# Shaping a minibinder against a molybdopterin-binding domain

The binder covers an edge of the target's β-sheet, the loops beside it and part of the target's N-terminal stretch. This surface offers exposed backbone for hydrogen bonding, aromatic rings for packing and several charged side chains. The target is an oxidoreductase molybdopterin-binding domain-containing protein from Chloroflexota, and the binder has 67 residues.

Target sequence: MDEPSAWTPPHSHEPNPAPPSDDASFVLSSDTQSYRLTPEDLRQLPQQTIADCLIVSTGHPSSGPFVFGGVALLSLIDHYVNLAWVEVDVKSEDGFGARLTAEELRQAGDRPALLALTIDGRPLTRAEGLVRLIVPSETDDALRQVKWVGEIRIR

Starting binder: QEIVLEDFPGPFTVELLDDDDDISLSAGDNIIKAKPLSSDPKNIYRVRITREDGSFLERTVKIRFRN

Modelled complex:
């Protein structure tokens, strides 16, 4: 007789209240290539600032507005990836992530999805994510913000 | 065979992250349903749960089927 299974993460530990590591590097990969990149690599690419951005958390009032600075996600991908692609997954070291389509990235206009390195003119702290994906076109349920970016996977 | 997710509300889809063929997963609103496809399935699986807005959560889950 089958019974309903209890879902318990095996050997799971409480979420780390601090970021998983001080290492802000991440992997950008496709089916054919893989790059380990650092914030310094990002600083070598065209920088963009986007004002009037919010930080949104499920179940909490949003905070802001802030000015974020960094590299447009599409610009990073176009710099390193020469293949056609349709989606990108941006994943945090903690297992949370966001999927974005190539179409939505190309249609974002003046407010592209951004890999942010600065907030209000200063570097992001470790607690703020070191490298943070923001999606400024999402104003109500911007649940696709990703702290501690560890992997960006193209397909 | 039903797992309720309190902190990641649906609707969502679910997928196995490894090449497991010993169970089948499906998703409803806040529920993951698991069916064994083997007489001796594993009890630990890596999954991704994806909401319609594209946000997702990857977790290792323990699923136990009783006889």
């Amino acid at each position: 007789m089958d019974e309903p299974s209890a879902w318990t993460p095996p050997h799971s530990h409480e979420p780390n209240p601090a970021p998983p590591s001080d290492d802000a590097s991440f992997v950008l990969s496709s089916d054919t290539q893989s790059y380990r990149l650092t914030p310094e690599d990002l600083r070598q690419l065209p920088q963009q600032t986007i004002a009037d951005c919010l930080i949104v958390s499920t179940g909490h009032p949003s905070s802001g507005p802030f000015v974020f600075g960094g590299v447009a996600l599409l610009s990073l991908i176009d710099h390193y990836v020469n293949l056609a692609w349709v989606e990108v997954d941006v994943k945090s070291e903690d297992g949370f992530g966001a999927r974005l389509t190539a179409e939505e990235l190309r249609q974002a206009g003046d407010r592209p999805a951004l890999l942010a390195l600065t907030i209000d003119g200063r570097p992001l702290t470790r607690a703020e994510g070191l490298v943070r994906l923001i999606v400024p076109s999402e104003t109500d349920d911007a649940l696709r913000q990703v702290k501690w970016v560890g992997e960006i996977r193209i397909r | 065979q039903e797992i309720v997710l309190e902190d990641f509300p649906g609707p969502f889809t679910v997928e196995l992250l490894d090449d497991d063929d010993d169970i089948s997963l499906s998703a409803g609103d806040n529920i993951i349903k698991a069916k064994p496809l083997s007489s001796d399935p594993k009890n630990i699986y890596r999954v991704r749960i994806t909401r319609e807005d594209g946000s997702f959560l990857e977790r290792t889950v323990k699923i136990r089927f009783r006889n």

All structures and binding outcomes here are computed, and none is backed by measurement. Each candidate is made from the working design, the best so far, and compared with it.

## 1. I3N, V61I and R66Q

According to the structural model, I3N, V61I and R66Q together increase binding. The pose shifts: binder position 3 trades packing on target Trp7 for backbone pairing with target Asn16, and binder Leu5 settles against target Pro10, Pro15 and Asn16. On strand 5, binder Ile61 keeps valine's contact with Trp7, while Gln66 gives up arginine's salt bridge to target Glu3. No mutation can be credited alone, and all three carry forward.

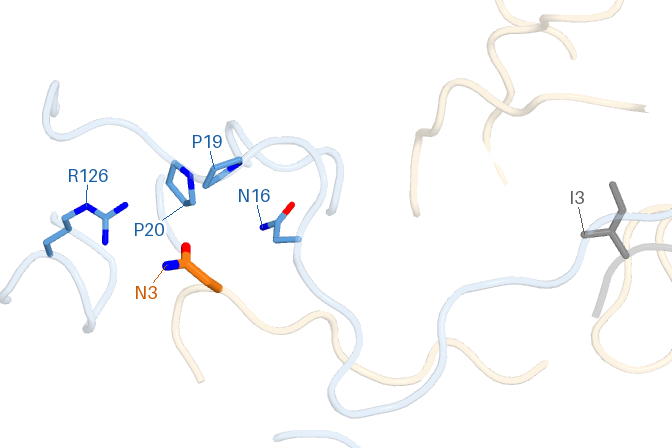
I3N with the old binder overlaid on the new pose, showing the old side chain in gray, the new in orange, and target Asn16, Pro19, Pro20 and Arg126 in blue. Throughout, dashed lines are the polar contacts of just the one model drawn; the description keeps to bonds found in a majority of the models.

## 2. L5Q

With L5Q, the binder's predicted hold on the target tightens. In the binder's N-terminal loop, glutamine preserves leucine's packing and its backbone pairing with target His13 and Glu14. Its amide adds a hydrogen bond to the backbone of target Pro15, which leucine's side chain cannot make. This probably steadies the loop, since binder Glu2 now reaches target Asn16, Pro20 and Arg126. L5Q joins the working design.

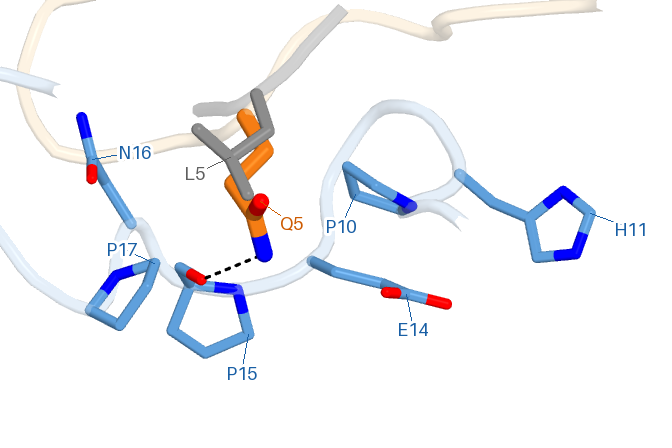
L5Q beside target Pro10, Glu14, Pro15, Asn16 and Pro17.

## 3. Q1S

The computed verdict on Q1S is that binding worsens. The binder's terminal glutamine has no stable contact, and serine only grazes the target. The cost seems indirect: binder Glu2 stops packing on target Arg126, and binder Glu6 loses its salt bridge to target Lys147. Gln1 stays.

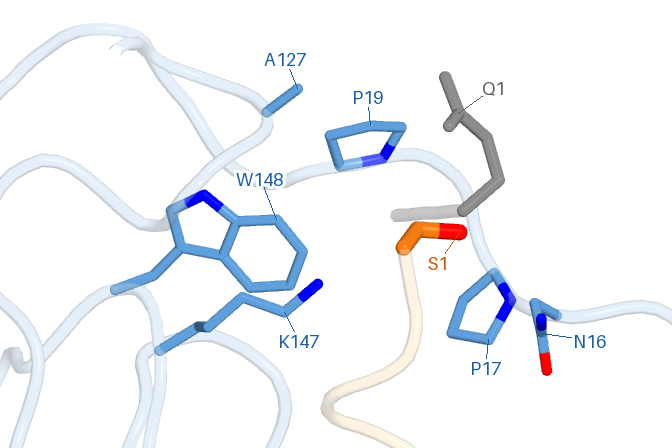
Q1S near target Asn16, Pro17, Lys147 and Trp148.

## 4. F65M

After F65M, predicted affinity is about the same. Phenylalanine in the binder's C-terminal tail rests on target Ser5, whereas methionine finds no lasting partner. That contact appears dispensable, but with no clear gain, Phe65 remains.

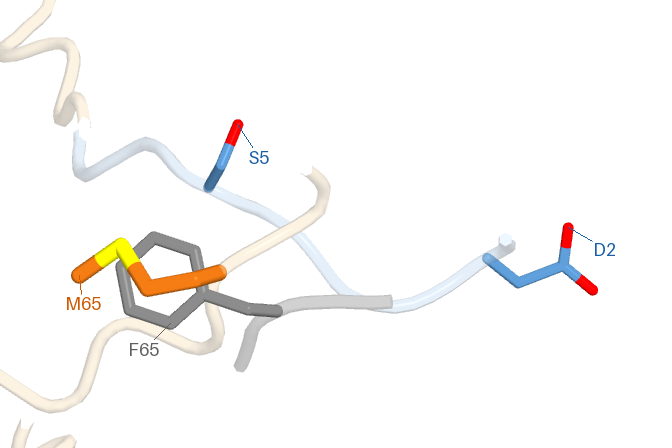
F65M near target Asp2 and Ser5.

## 5. F56L

The F56L variant is predicted to bind far less tightly than the working design. On strand 5, binder Phe56 lies across target Asp89, Lys91, Gly97 and Ala98 and pairs with Gly97's backbone. With leucine, no reliable pose emerges. A broad, flat ring probably covers the space over glycine as a smaller aliphatic group cannot. Phe56 is retained.

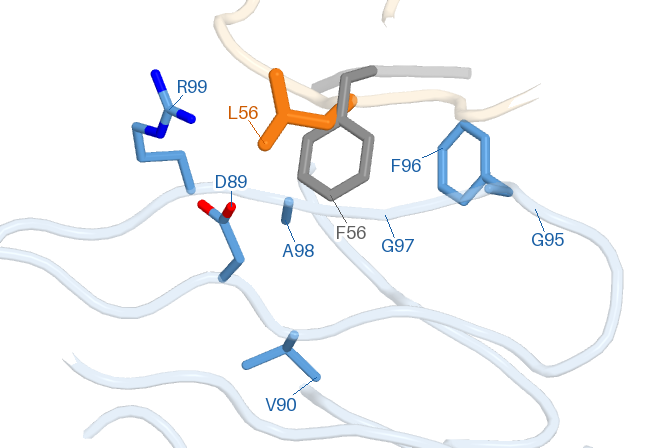
F56L overlaid on the earlier pose, with target Asp89, Gly97, Ala98 and Arg99.

## 6. D7S, K33R and D53N

The D7S, K33R and D53N mutant is expected to bind more avidly than the working design. Binder Asp7 hydrogen-bonds to target Ser12; serine in this loop position bonds to the backbones of both His11 and Ser12. Binder Arg33 on strand 3 stays peripheral, and Asn53 keeps its backbone bond to target Arg144. Serine's fit is a plausible cause, though it is not isolated. All three are adopted.

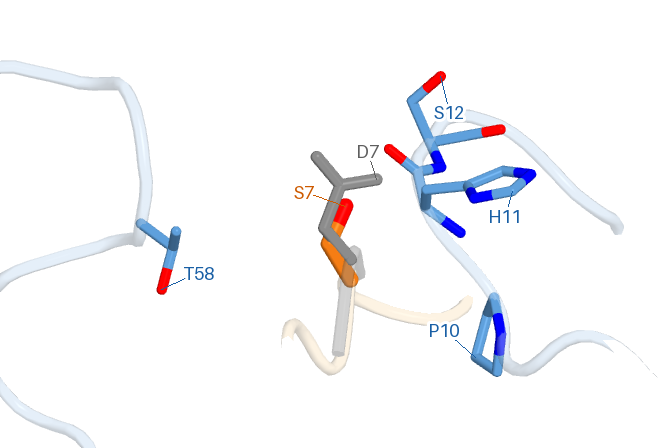
D7S beside target Pro10, His11, Ser12 and Thr58.

## 7. F8L, R48H and R64D

According to the model, F8L, R48H and R64D sharply decrease binding, leaving no trustworthy pose. In the working design, binder Phe8 packs on target Phe96, Arg48 on strand 4 forms a salt bridge with target Asp89, and Arg64 bonds through its backbone to target Ser5. Losing the ring or the charge pair could explain the result, but the effects cannot be separated. The set is dropped.

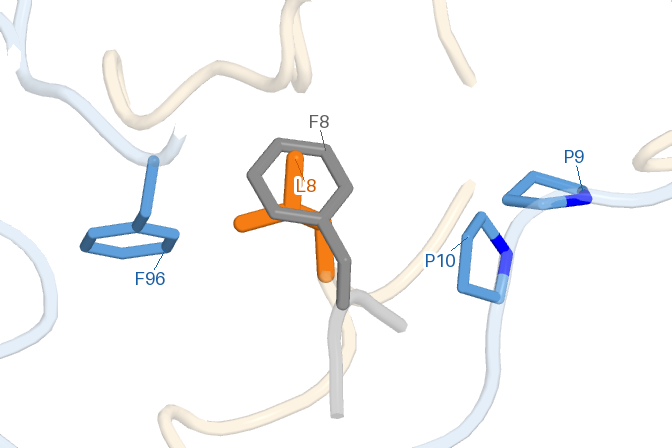
F8L beside target Pro9, Pro10 and Phe96.

## 8. N3Q, E6D and L57I

With N3Q, E6D and L57I, the modelled hold loosens greatly. Binder position 3 loses its pairing with target Asn16. Binder Asp6, shorter than glutamate, no longer reaches target Phe96 or Lys147, and Ile57 keeps Phe96 but loses Pro10 and Gly95. Binder Glu2 also lets go. These conservative swaps suggest that length and branching matter here, and none is kept.

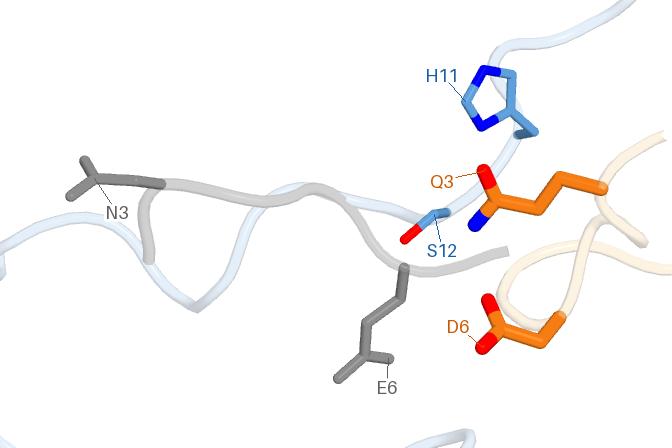
E6D and N3Q, the old binder overlaid on the new pose, with target His11 and Ser12.

## 9. R59I, R64T and F65N

For R59I, R64T and F65N, the predicted verdict is much worse binding. Binder Arg59 spans target Trp7 and Pro17 and hydrogen-bonds to Asp94's backbone; isoleucine, short and nonpolar, retains only Trp7. Binder positions 64 and 65 largely release target Ser5, the pose moves, and binder Glu2 loses contacts. Since F65M is tolerated, Arg59 is a likelier culprit than Phe65. The working design stands.

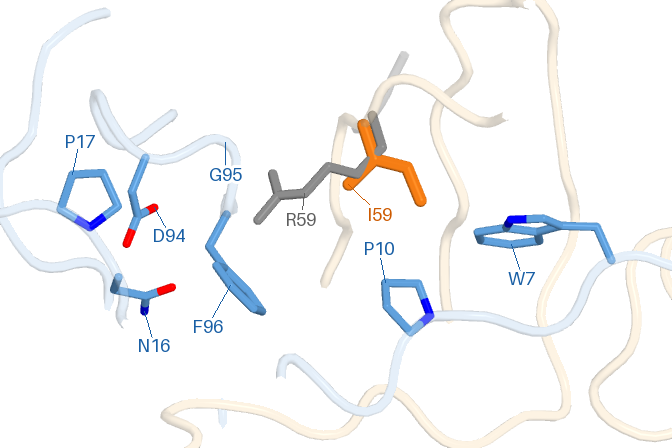
R59I among target Trp7, Pro17, Asp94 and Phe96.

## 10. E2D, N3R and N30D

After E2D, N3R and N30D, computed affinity is lower. Binder Glu2 forms a salt bridge with target Arg126 and packs on Pro20 and Trp148, whereas aspartate, perhaps too short, holds nothing steadily. Binder Arg3 keeps the backbone pairing but brings positive charge near target Lys147, whose salt bridge to binder Glu6 disappears. Binder loop position 30 remains marginal. All three are discarded.

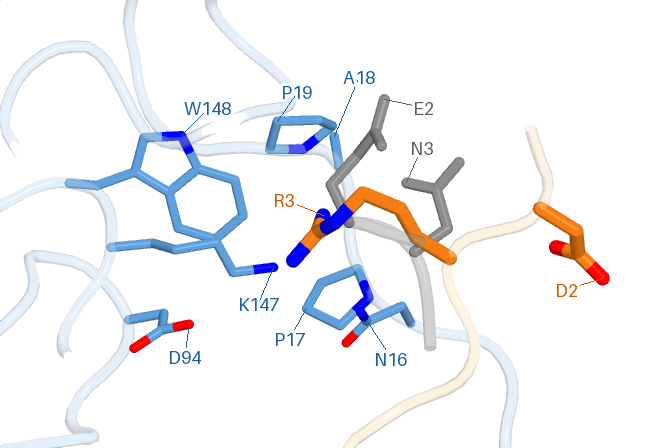
N3R and E2D, the old binder overlaid on the new pose, with target Asn16, Lys147 and Trp148.

## 11. V4I, N53D and F56K

The complex carrying V4I, N53D and F56K is predicted to be far weaker, with no dependable pose. Binder Val4 normally packs on target His13, and N53D restores an aspartate that earlier designs accommodate. Suspicion falls mainly on F56K, which removes the ring, as F56L does, and would put positive charge near target Lys91. Nothing carries forward.

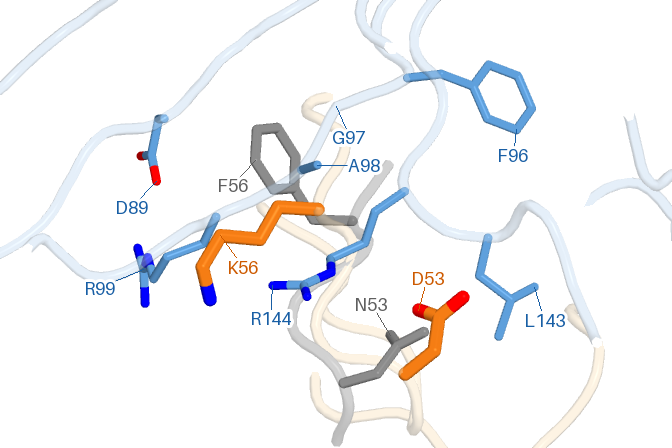
F56K and N53D overlaid on the earlier pose, with target Asp89, Gly97, Arg99 and Arg144.

## 12. Q5R

The Q5R mutant should, by prediction, bind less avidly than the working design. Binder Gln5 nestles against target Pro10, Glu14 and Asn16 and bonds to Pro15's backbone. Arginine merely brushes target His13 and His60, and binder Glu2 loses contacts too. The longer, charged side chain seems a poor fit, so Gln5 stays.

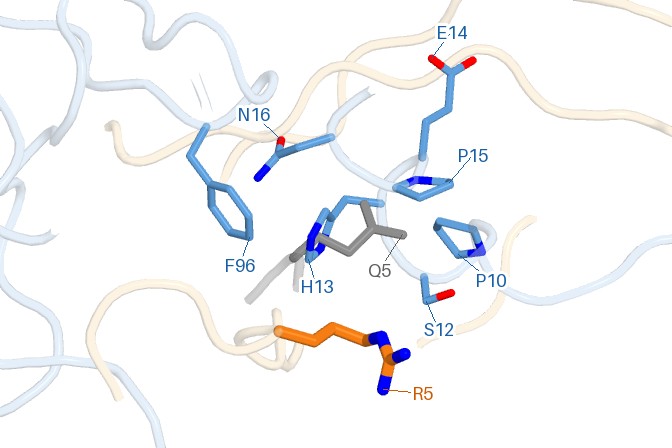
Q5R beside target Pro10, His13, Glu14, Pro15 and Asn16.

## 13. Q5I

In the structural model, Q5I greatly decreases binding. Binder Ile5 keeps none of glutamine's stable contacts, the pose shifts, and binder Glu2 again disengages. Leucine does pack here, so the trouble is probably isoleucine's branching next to the backbone rather than its hydrophobicity. Q5I is set aside.

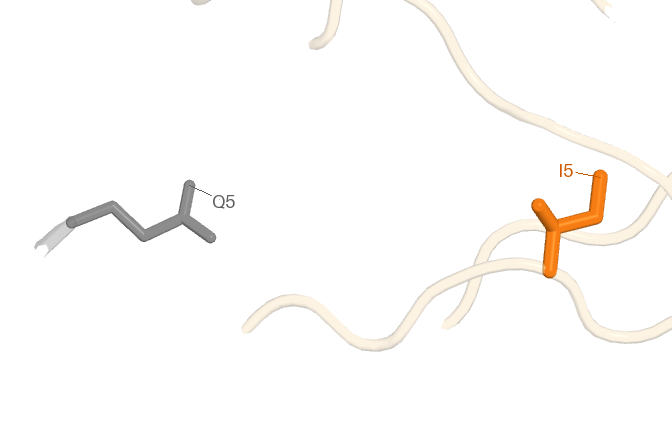
Q5I, the old binder overlaid on the new pose, with no target residue near enough to draw.

## 14. Q66H

With Q66H, the predicted hold is essentially unchanged. In the binder's tail, glutamine skims target Asp2 and histidine skims target Glu3, so little seems at stake. Gln66 remains.

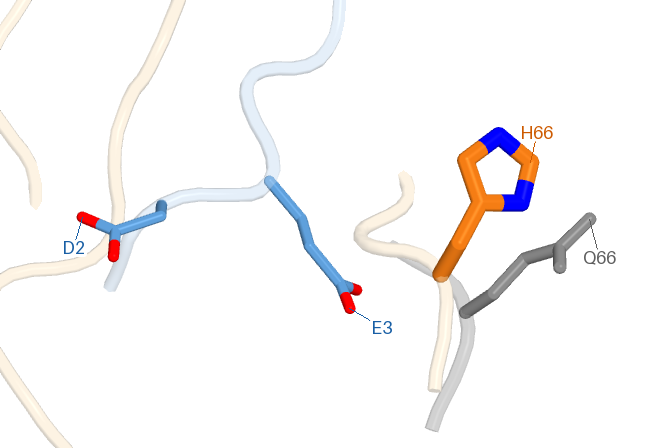
Q66H near target Asp2 and Glu3.

## 15. V4L, I32V and E58R

The computed verdict on V4L, I32V and E58R is a large loss of binding. Binder Leu4 still packs on target His13, and Val32 on strand 3 still pairs with and packs on target Trp7. On strand 5, E58R turns a salt bridge with target Lys91 into a meeting of like charges. That reversal is the likeliest cause, although binder Glu2 also loses contacts. The set is rejected.

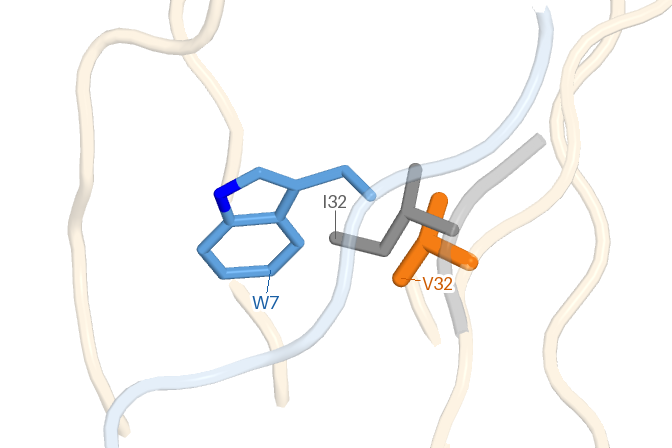
I32V beside target Trp7.

## 16. S55W

After S55W, modelled affinity is about level. Binder Ser55 on strand 5 touches target Leu143, while the larger tryptophan packs on Phe96, Ala142 and Arg144. Binder Glu2 meanwhile loses target Asn16 and Pro20, so gains and losses may cancel. Ser55 stays.

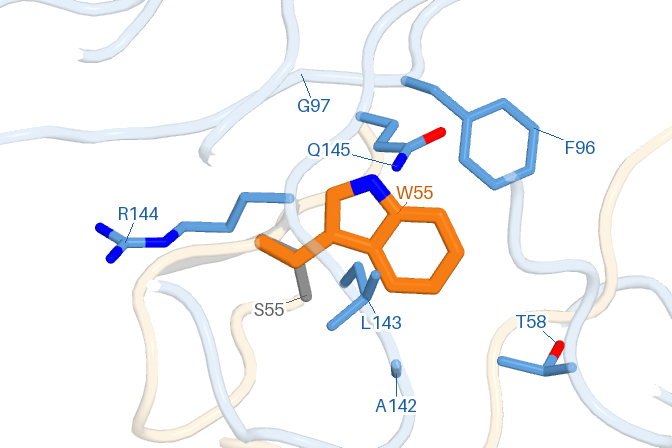
S55W among target Phe96, Ala142, Leu143 and Arg144.

## What this target wants from a binder

The best design overall is candidate 6, carrying I3N, L5Q, D7S, K33R, D53N, V61I and R66Q. It is predicted to bind far better than the start, with a confidently modelled interface.

Final binder: QENVQESFPGPFTVELLDDDDDISLSAGDNIIRAKPLSSDPKNIYRVRITRENGSFLERTIKIRFQN

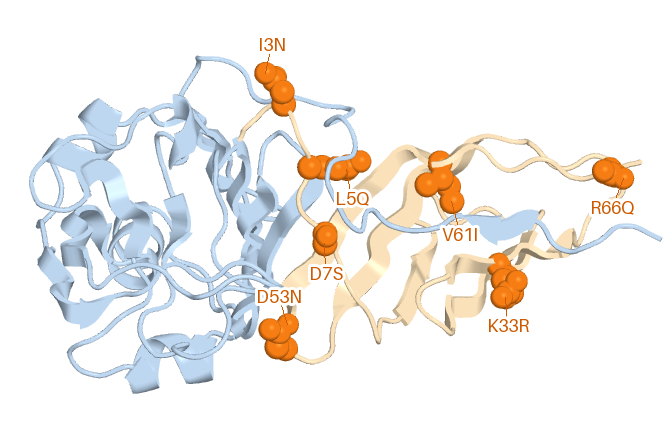
The final complex, with the target pale blue, the binder pale orange and side chains that differ from the start as orange spheres.

The predictions favor two main anchors. One is binder strand 5, paired with the backbone of target Gly95, Gly97 and Arg99. It needs an aromatic ring at position 56 and appears to prefer leucine at 57, an acid at 58 facing target Lys91, and a long hydrogen-bond donor at 59.

The other is the binder's N-terminal loop, lying along target Pro10 to Asn16. Glutamine is the best residue tried at position 5. Evidence from combined mutations also favors binder Glu2 and Glu6 reaching target Arg126 and Lys147, small polar Asn3 and Ser7, and Phe8 against target Phe96, with binder Arg48 pairing with target Asp89.

The predictions argue against losing the ring at binder position 56, placing arginine or isoleucine at 5, and trimming Gln1 to serine. Shortening the loop's glutamates or putting positive charge beside the target's lysines also looks risky. Binder positions 55, 65 and 66 tolerate the replacements tried, without a clear predicted gain.